# Side-chain swaps in an antibody Fv against an ArsR family regulator

The target was an ArsR family transcriptional regulator: MHRKIPLDNQKLFEKIGELSNISKFRIIELTQNKEISITLLAKKANLAFNKCSNYCSELENLNLVMKEKKGKNVFVKSKVNLGKLSSVLNTLSTRL

The starting Fv, with heavy (HC) and light (LC) chains each numbered sequentially, was: VH: QVQLVQSGAEVKKPGSSVKVSCKVSGGSISSNDVNWVRQAPGQGLEWMGRIYPKNGDTNYAQKFQGRVTITADESTSTAYMELSSLRSEDTAVYYCARDGSDEDSEIWGQGTMVTVSS VL: DIQMTQSPSSLSASVGDRVTITCQASQDVGKYVNWYQHKPGKAPNLLISDADILGTGVPSRFSGSGSGTHFTFTISSLQPEDIATYYCQHDFLNQEHTFGQGTKLEIK

Backbone model:
């Protein structure tokens, strides 16, 4: 079995790349406070269900969301704290 | 049926600490955020902070930053709120609440009265 | 920090009246506003989430609307059991989950 995939910086850049997608960022925003079913999430994000489901899977693969199946529905909760992230981004924008 | 059961009432002296527990009965603590809210006599509701038990991520109200610590123990399905350097104005009923989803209701504990007096 | 200012702070109305409570956010919070009912001796009860989504099992006489900085909560026909204090709250982007100061509702 290969060693774990390497440097924290490489993972960080991949996560930033995913968050630059406006629809994926919207998914992260909408799932900040509560679990939301993919059905409702797709409606709120103005996405087709399959596209929303694929985006959630991509975000889960980078450990940016949690997915939980409850009966026939899948629920999503963000692991990204936008309150803390927004503070960091504001600091960078004023210093750059 | 899922319930949040909080620890019993406490009487504390100024300068001490209190740790209130919030046990999830009939379900898992780890699905959603647990929030802590208090109400002092004659006052409104005041949010203190939250935790996502799955990863330990927390946010605290600025007013309580440095005095409040919120933790969760998945093995016992229990969240905790510890408030240090107690003052008389910390006398309040303290509530825990677990967030819901579009299909599950938000659930509140019964409240814990904490009285701070000399 | 984002402040939430409710109006009015207290209100007296008759059974059957339409009751309106407003909440002003000091900054744009999108639709991330909740409305709570709090009766003495009980835990707070979430009635409305995301500005306008009625909670499961909440009577349809309760409704909410708004976006950005101005939010409205309405009871279309006041019932005796609606005596409570009502709170707006924002939970914008997991910053502080700030409550308004509350509106105490009494029946004439």
């Amino acid at each position: 079995m290969h060693r774990k995939i390497p440097l924290d910086n490489q993972k960080l850049f991949e996560k930033i790349g995913e968050l630059s997608n406006i629809s994926k960022f919207r998914i992260i925003e909408l799932t900040q406070n509560k679990e939301i079913s993919i059905t409702l999430l797709a409606k709120k994000a103005n996405l087709a269900f399959n596209k929303c489901s694929n985006y959630c899977s991509e975000l889960e693969n980078l450990n940016l969301v949690m997915k939980e199946k409850k009966g026939k529905n899948v629920f999503v909760k963000s692991k990204v704290n936008l309150g803390k992230l927004s503070s960091v981004l504001n600091t960078l924008s004023t210093r750059l | 049926q899922v319930q949040l059961v909080q620890s019993g009432a406490e009487v504390k002296k100024p300068g001490s600490s209190v740790k209130v527990s919030c046990k999830v009965s009939g379900g898992s603590i780890s699905s959603n955020d647990v929030n802590w809210v208090r109400q002092a006599p004659g006052q409104g509701l005041e949010w203190m902070g939250r935790i996502y038990p799955k990863n330990g991520d927390t946010n605290y109200a600025q007013k309580f930053q440095g005095r409040v610590t919120i933790t969760a123990d998945e093995s016992t399905s229990t969240a905790y709120m510890e408030l240090s350097s107690l003052r008389s104005e910390d006398t309040a009923v303290y509530y825990c609440a677990r967030d819901g989803s579009d299909e599950d209701s938000e659930i509140w504990g019964q409240g814990t009265m904490v009285t701070v007096s000399s | 920090d984002i402040q939430m200012t409710q109006s009015p702070s207290s209100l007296s109305a008759s059974v059957g009246d339409r009751v309106t409570i407003t909440c002003q956010a000091s900054q744009d919070v999108g639709k991330y506003v909740n409305w709570y009912q709090h009766k003495p001796g009980k835990a707070p009860n979430l009635l409305i989430s995301d500005a306008d989504i009625l909670g499961t099992g909440v009577p349809s006489r309760f409704s909410g609307s708004g976006s950005g900085t101005h939010f409205t909560f309405t009871i279309s026909s006041l019932q005796p059991e609606d005596i409570a204090t009502y709170y707006c709250q924002h939970d914008f982007l997991n910053q502080e989950h700030t409550f308004g100061q509350g509106t105490k509702l009494e029946i004439k």

All structures and outcomes described here were predicted by computation, and none was checked by experiment.

## 1. HC Tyr52Asp

HC Tyr52Asp gave a large predicted gain and became the parent sequence for further swaps. In CDR-H2, tyrosine had rested against target Met66 and Lys77, whereas aspartate formed a salt bridge with that lysine. HC Ser31 also gained a backbone hydrogen bond to it. Better polar partners for the positive charge may have outweighed the lost packing.

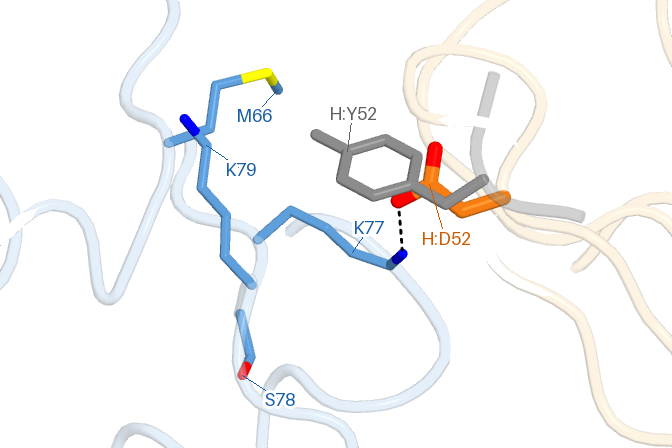
HC Tyr52Asp near target Met66 and Lys77, with the old side chain gray, the new one orange and target residues blue. The close-ups each come from a single predicted structure, whose polar contacts are dashed; the text counts only contacts that most of the models share.

## 2. LC Leu93Ser

A large predicted loss followed LC Leu93Ser. The CDR-L3 leucine had packed against target Glu29 and Leu82 while its backbone hydrogen-bonded to that of Gly83. The variant could not be placed reliably, suggesting that small, polar serine was a poor substitute for this nonpolar bulk.

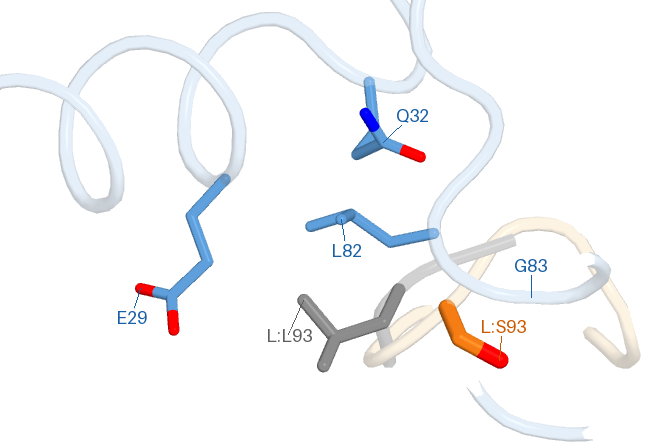
LC Leu93Ser, overlaid on the parent's pose, near target Glu29, Leu82 and Gly83.

## 3. HC Thr58Leu

HC Thr58Leu produced a large predicted loss. Both residues at this CDR-H2 position made the same backbone hydrogen bond to target Lys84, so the contacts did not explain the result.

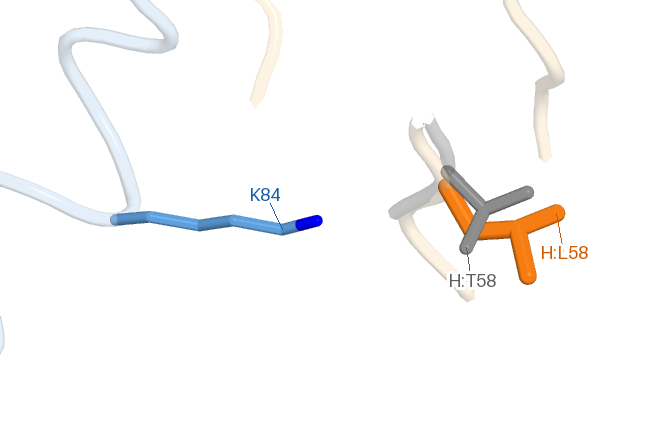
HC Thr58Leu beside target Lys84.

## 4. HC Asp57Asn/LC Asn94Gly

Together, HC Asp57Asn/LC Asn94Gly caused a large predicted loss. The CDR-H2 aspartate had hydrogen-bonded to target Asn81 and paired with Lys84; the CDR-L3 asparagine had hydrogen-bonded to target Gln32. No dependable pose emerged for the variant. The missing charge, the missing side chain or glycine's flexibility could each have contributed.

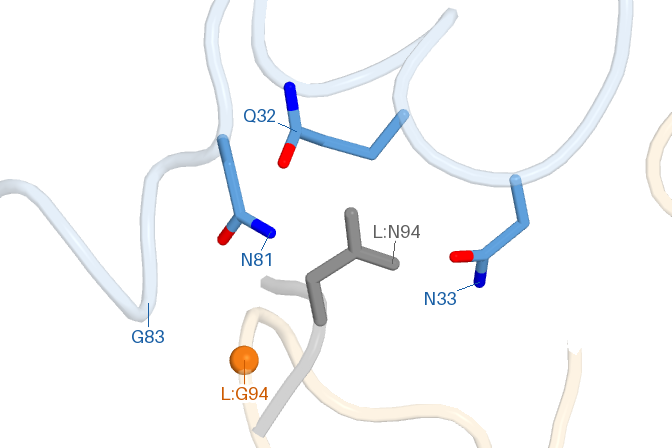
LC Asn94Gly near target Gln32, Asn33, Asn81 and Gly83.

## 5. HC Ser30Ala/Asp33Asn

The CDR-H1 pair HC Ser30Ala/Asp33Asn led to a predicted loss. HC position 30 only grazed the target with either residue. At HC position 33, contacts with target Asn33 survived, but the salt bridge to target Lys77 became a hydrogen bond. Losing the charge was a plausible cause, although neither swap was tried alone.

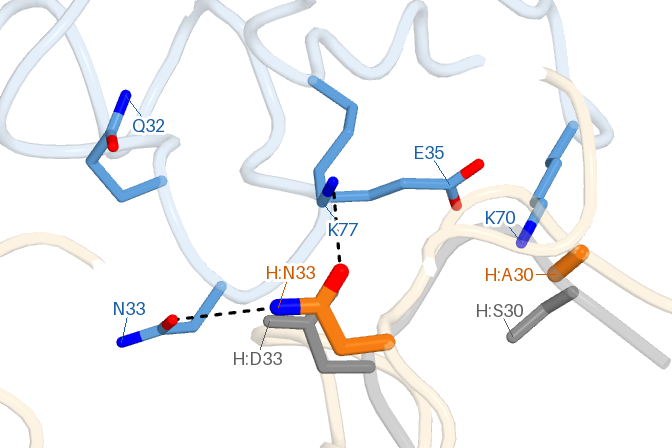
HC Ser30Ala/Asp33Asn with target Asn33, Glu35, Lys70 and Lys77.

## 6. LC Asp91Tyr

LC Asp91Tyr brought a predicted gain and joined HC Tyr52Asp in the parent sequence. This CDR-L3 position gave up a backbone hydrogen bond to target Asn33, which tyrosine merely brushed. However, HC Asp33 and LC Asn94 each gained a hydrogen bond to that same residue, so the benefit may have been indirect.

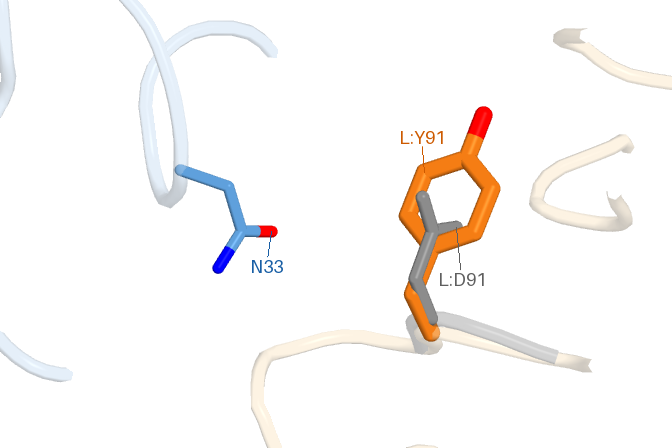
LC Asp91Tyr beside target Asn33.

## 7. HC Asn59Leu

With HC Asn59Leu came a large predicted loss. The CDR-H2 asparagine had hydrogen-bonded to target Asn81. Leucine, whose side chain cannot do so, lay against target Gly83 instead, apparently a poor exchange.

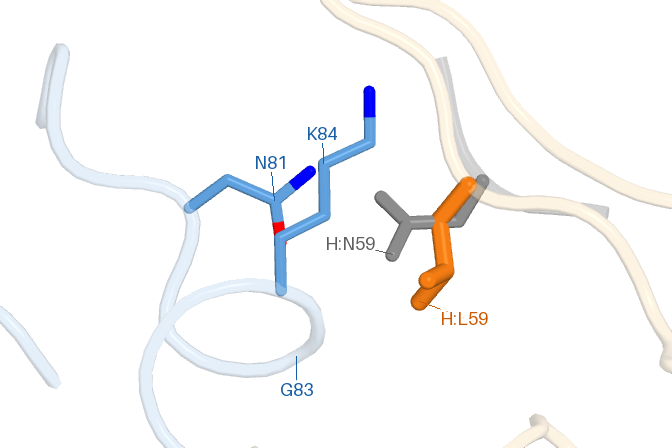
HC Asn59Leu near target Asn81, Gly83 and Lys84.

## 8. LC His97Phe

The predicted loss from LC His97Phe was large. In CDR-L3, histidine had scarcely reached target Asn33, while phenylalanine packed against it. A nonpolar ring may have suited this polar neighbor badly, but the contacts offered no firm explanation.

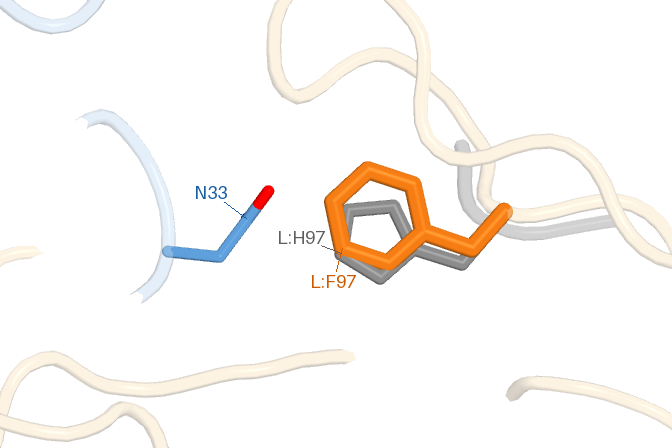
LC His97Phe beside target Asn33.

## 9. HC Ser31Glu/Glu103Tyr

HC Ser31Glu/Glu103Tyr resulted in a large predicted loss. In CDR-H1, the new glutamate lost serine's hydrogen bonds to target Glu35 and sat near target Glu68, where repulsion was likely. In CDR-H3, packing against target Phe75 disappeared, and tyrosine found no lasting partner. The pose also shifted, and the two swaps' effects could not be separated.

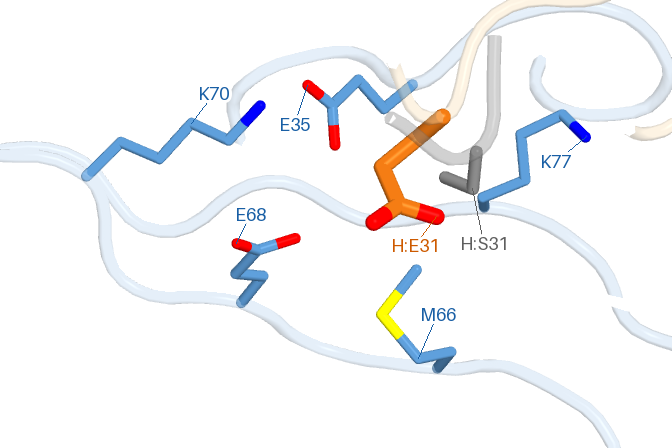
HC Ser31Glu among target Glu35, Met66, Glu68 and Lys77.

## 10. HC Asp57Asn/LC Phe92Met

The variant HC Asp57Asn/LC Phe92Met showed a predicted loss. Asparagine kept neither aspartate's salt bridge to target Lys84 nor its hydrogen bond to Asn81. LC position 92, in CDR-L3, had no consistent target contact before or after. That pointed toward the HC swap without excluding an indirect LC effect.

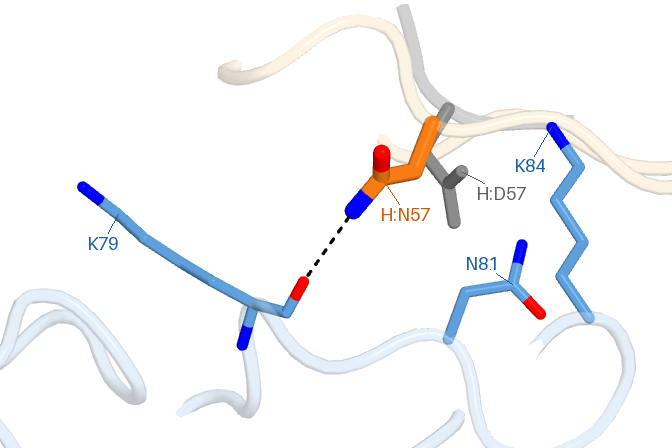
HC Asp57Asn near target Lys79, Asn81 and Lys84.

## 11. HC Asp57Arg

Reversing a charge with HC Asp57Arg gave a large predicted loss. Arginine only skimmed target Lys79, and aspartate's links to Asn81 and Lys84 vanished, as did the backbone hydrogen bond from HC Thr58. Together with both asparagine variants, this suggested that the lysine-bearing patch preferred a negative partner.

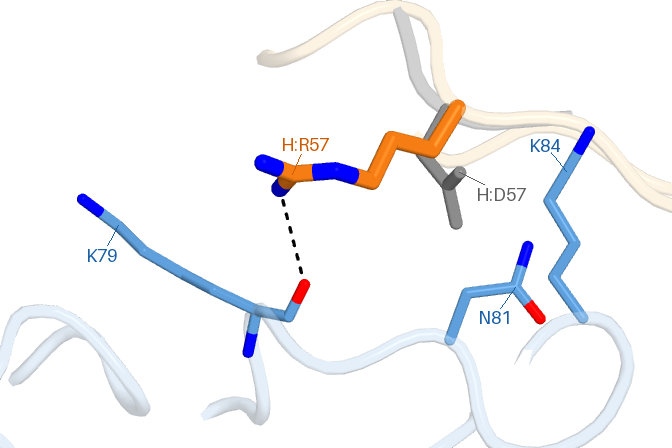
HC Asp57Arg near target Lys79, Asn81 and Lys84.

## 12. HC Asp52Phe/LC His97Ser

A large predicted loss accompanied HC Asp52Phe/LC His97Ser. Phenylalanine replaced the salt bridge with packing against target Met66 and Lys77, much like the original tyrosine, and HC Ser31 lost its hold on that lysine. The LC serine lacked even histidine's faint contact with target Asn33. Either swap could have been responsible.

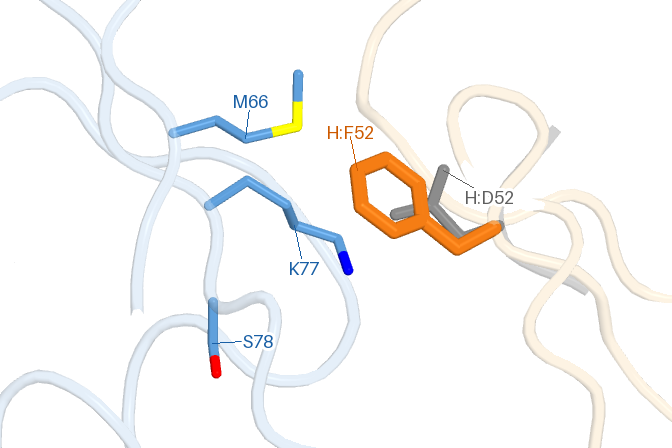
HC Asp52Phe beside target Met66, Lys77 and Ser78.

## 13. HC Ser30Gly/Asp52Trp

HC Ser30Gly/Asp52Trp yielded a predicted gain, and both swaps entered the parent sequence. Tryptophan gave up the salt bridge but spanned target Met66, Lys77 and Lys79, the last of which neither tyrosine nor phenylalanine had packed against. HC Ser31 traded hydrogen bonds with target Glu35 and Lys77 for one with Glu68, as it had in the phenylalanine variant.

The broader ring may have compensated for the lost charge. Glycine made no stable target contact, but it could have helped by letting CDR-H1 adjust, so the credit remained with the pair.

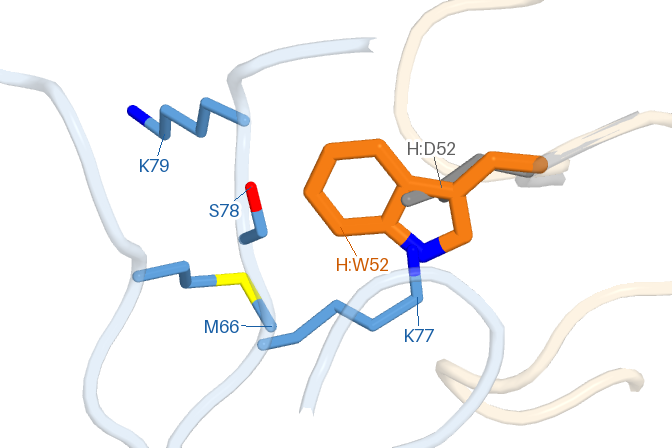
HC Asp52Trp beside target Met66, Lys77 and Lys79.

## 14. HC Asp102Trp

For HC Asp102Trp, the outcome was a large predicted loss. The CDR-H3 aspartate had hydrogen-bonded to both the backbone and side chain of target Ser37 and nestled against Leu40 and Phe75. Tryptophan retained only the Leu40 contact, probably because its bulky ring could not replace a compact hydrogen-bond acceptor.

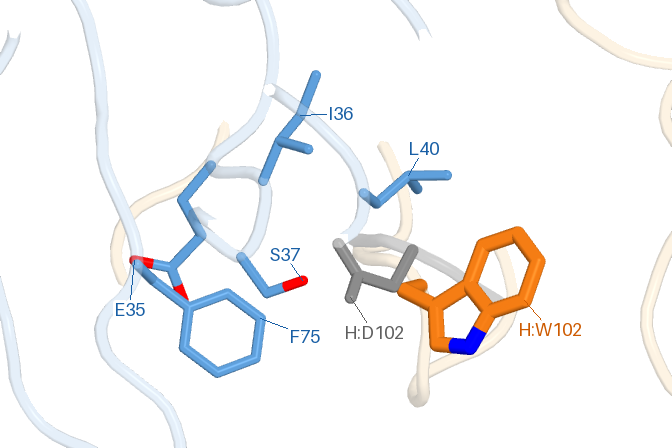
HC Asp102Trp near target Ser37, Leu40 and Phe75.

## 15. HC Asp33Tyr

HC Asp33Tyr incurred a large predicted loss. Aspartate had joined hydrogen bonds with target Asn33 to a salt bridge with target Lys77; with tyrosine, the Fv's placement became uncertain. As with the earlier asparagine, the missing charge may have mattered, here perhaps compounded by bulk.

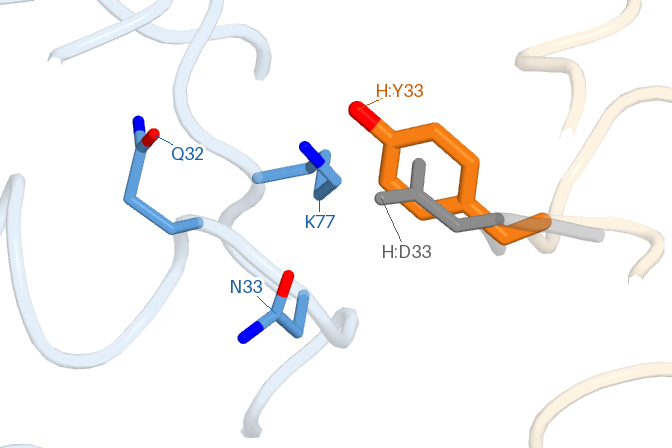
HC Asp33Tyr with target Gln32, Asn33 and Lys77.

## 16. HC Ser101Phe

The swap HC Ser101Phe led to a large predicted loss. In CDR-H3, serine had hydrogen-bonded to the backbone of target Glu35 and packed against Glu35 and Phe75. Phenylalanine preserved only the Glu35 packing, suggesting that the site suited a small, polar side chain.

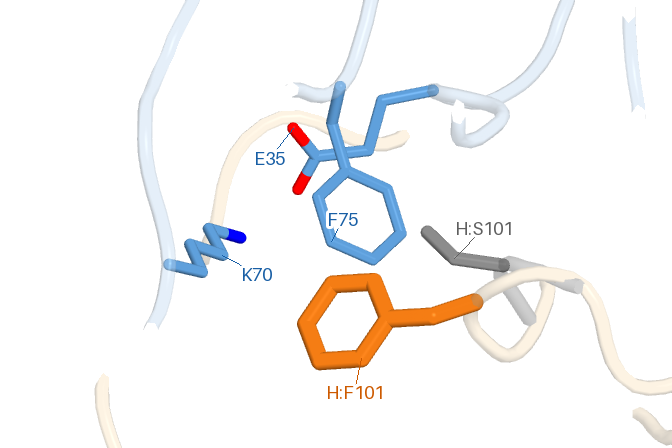
HC Ser101Phe near target Glu35, Lys70 and Phe75.

## The final design and what the target favored

The best design carried HC Ser30Gly/Tyr52Trp and LC Asp91Tyr, with a confidently modelled interface and a large predicted gain over the start: VH: QVQLVQSGAEVKKPGSSVKVSCKVSGGSIGSNDVNWVRQAPGQGLEWMGRIWPKNGDTNYAQKFQGRVTITADESTSTAYMELSSLRSEDTAVYYCARDGSDEDSEIWGQGTMVTVSS VL: DIQMTQSPSSLSASVGDRVTITCQASQDVGKYVNWYQHKPGKAPNLLISDADILGTGVPSRFSGSGSGTHFTFTISSLQPEDIATYYCQHYFLNQEHTFGQGTKLEIK

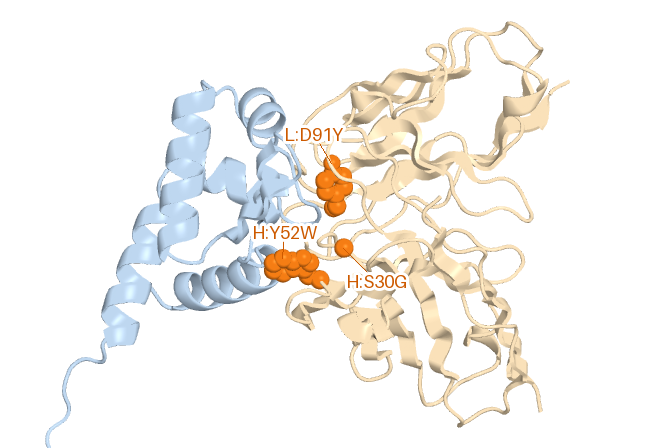
The final complex, with the target pale blue, the binder pale orange and side chains that differ from the start as orange spheres.

The predictions favored aspartates at HC positions 33 and 57, opposite target Lys77 and Lys84, and at HC position 102, hydrogen-bonding to target Ser37. They also favored compact polar groups at HC Asn59 and HC Ser101, facing target Asn81 and Glu35, and nonpolar bulk at LC Leu93 against target Glu29 and Leu82.

HC position 52 admitted two solutions: aspartate paired with target Lys77 or, better still when accompanied by HC Gly30, tryptophan spread across target Met66, Lys77 and Lys79. Tyrosine was preferred over aspartate at LC position 91 despite little direct contact.

The predictions argued against neutralizing or reversing the acids at HC positions 33 and 57, replacing hydrogen-bonding side chains with large hydrophobic ones at HC positions 59, 101 and 102, and, less certainly, placing an acid beside target Glu68. They also favored retaining HC Thr58 and LC His97, for reasons the contacts left unclear.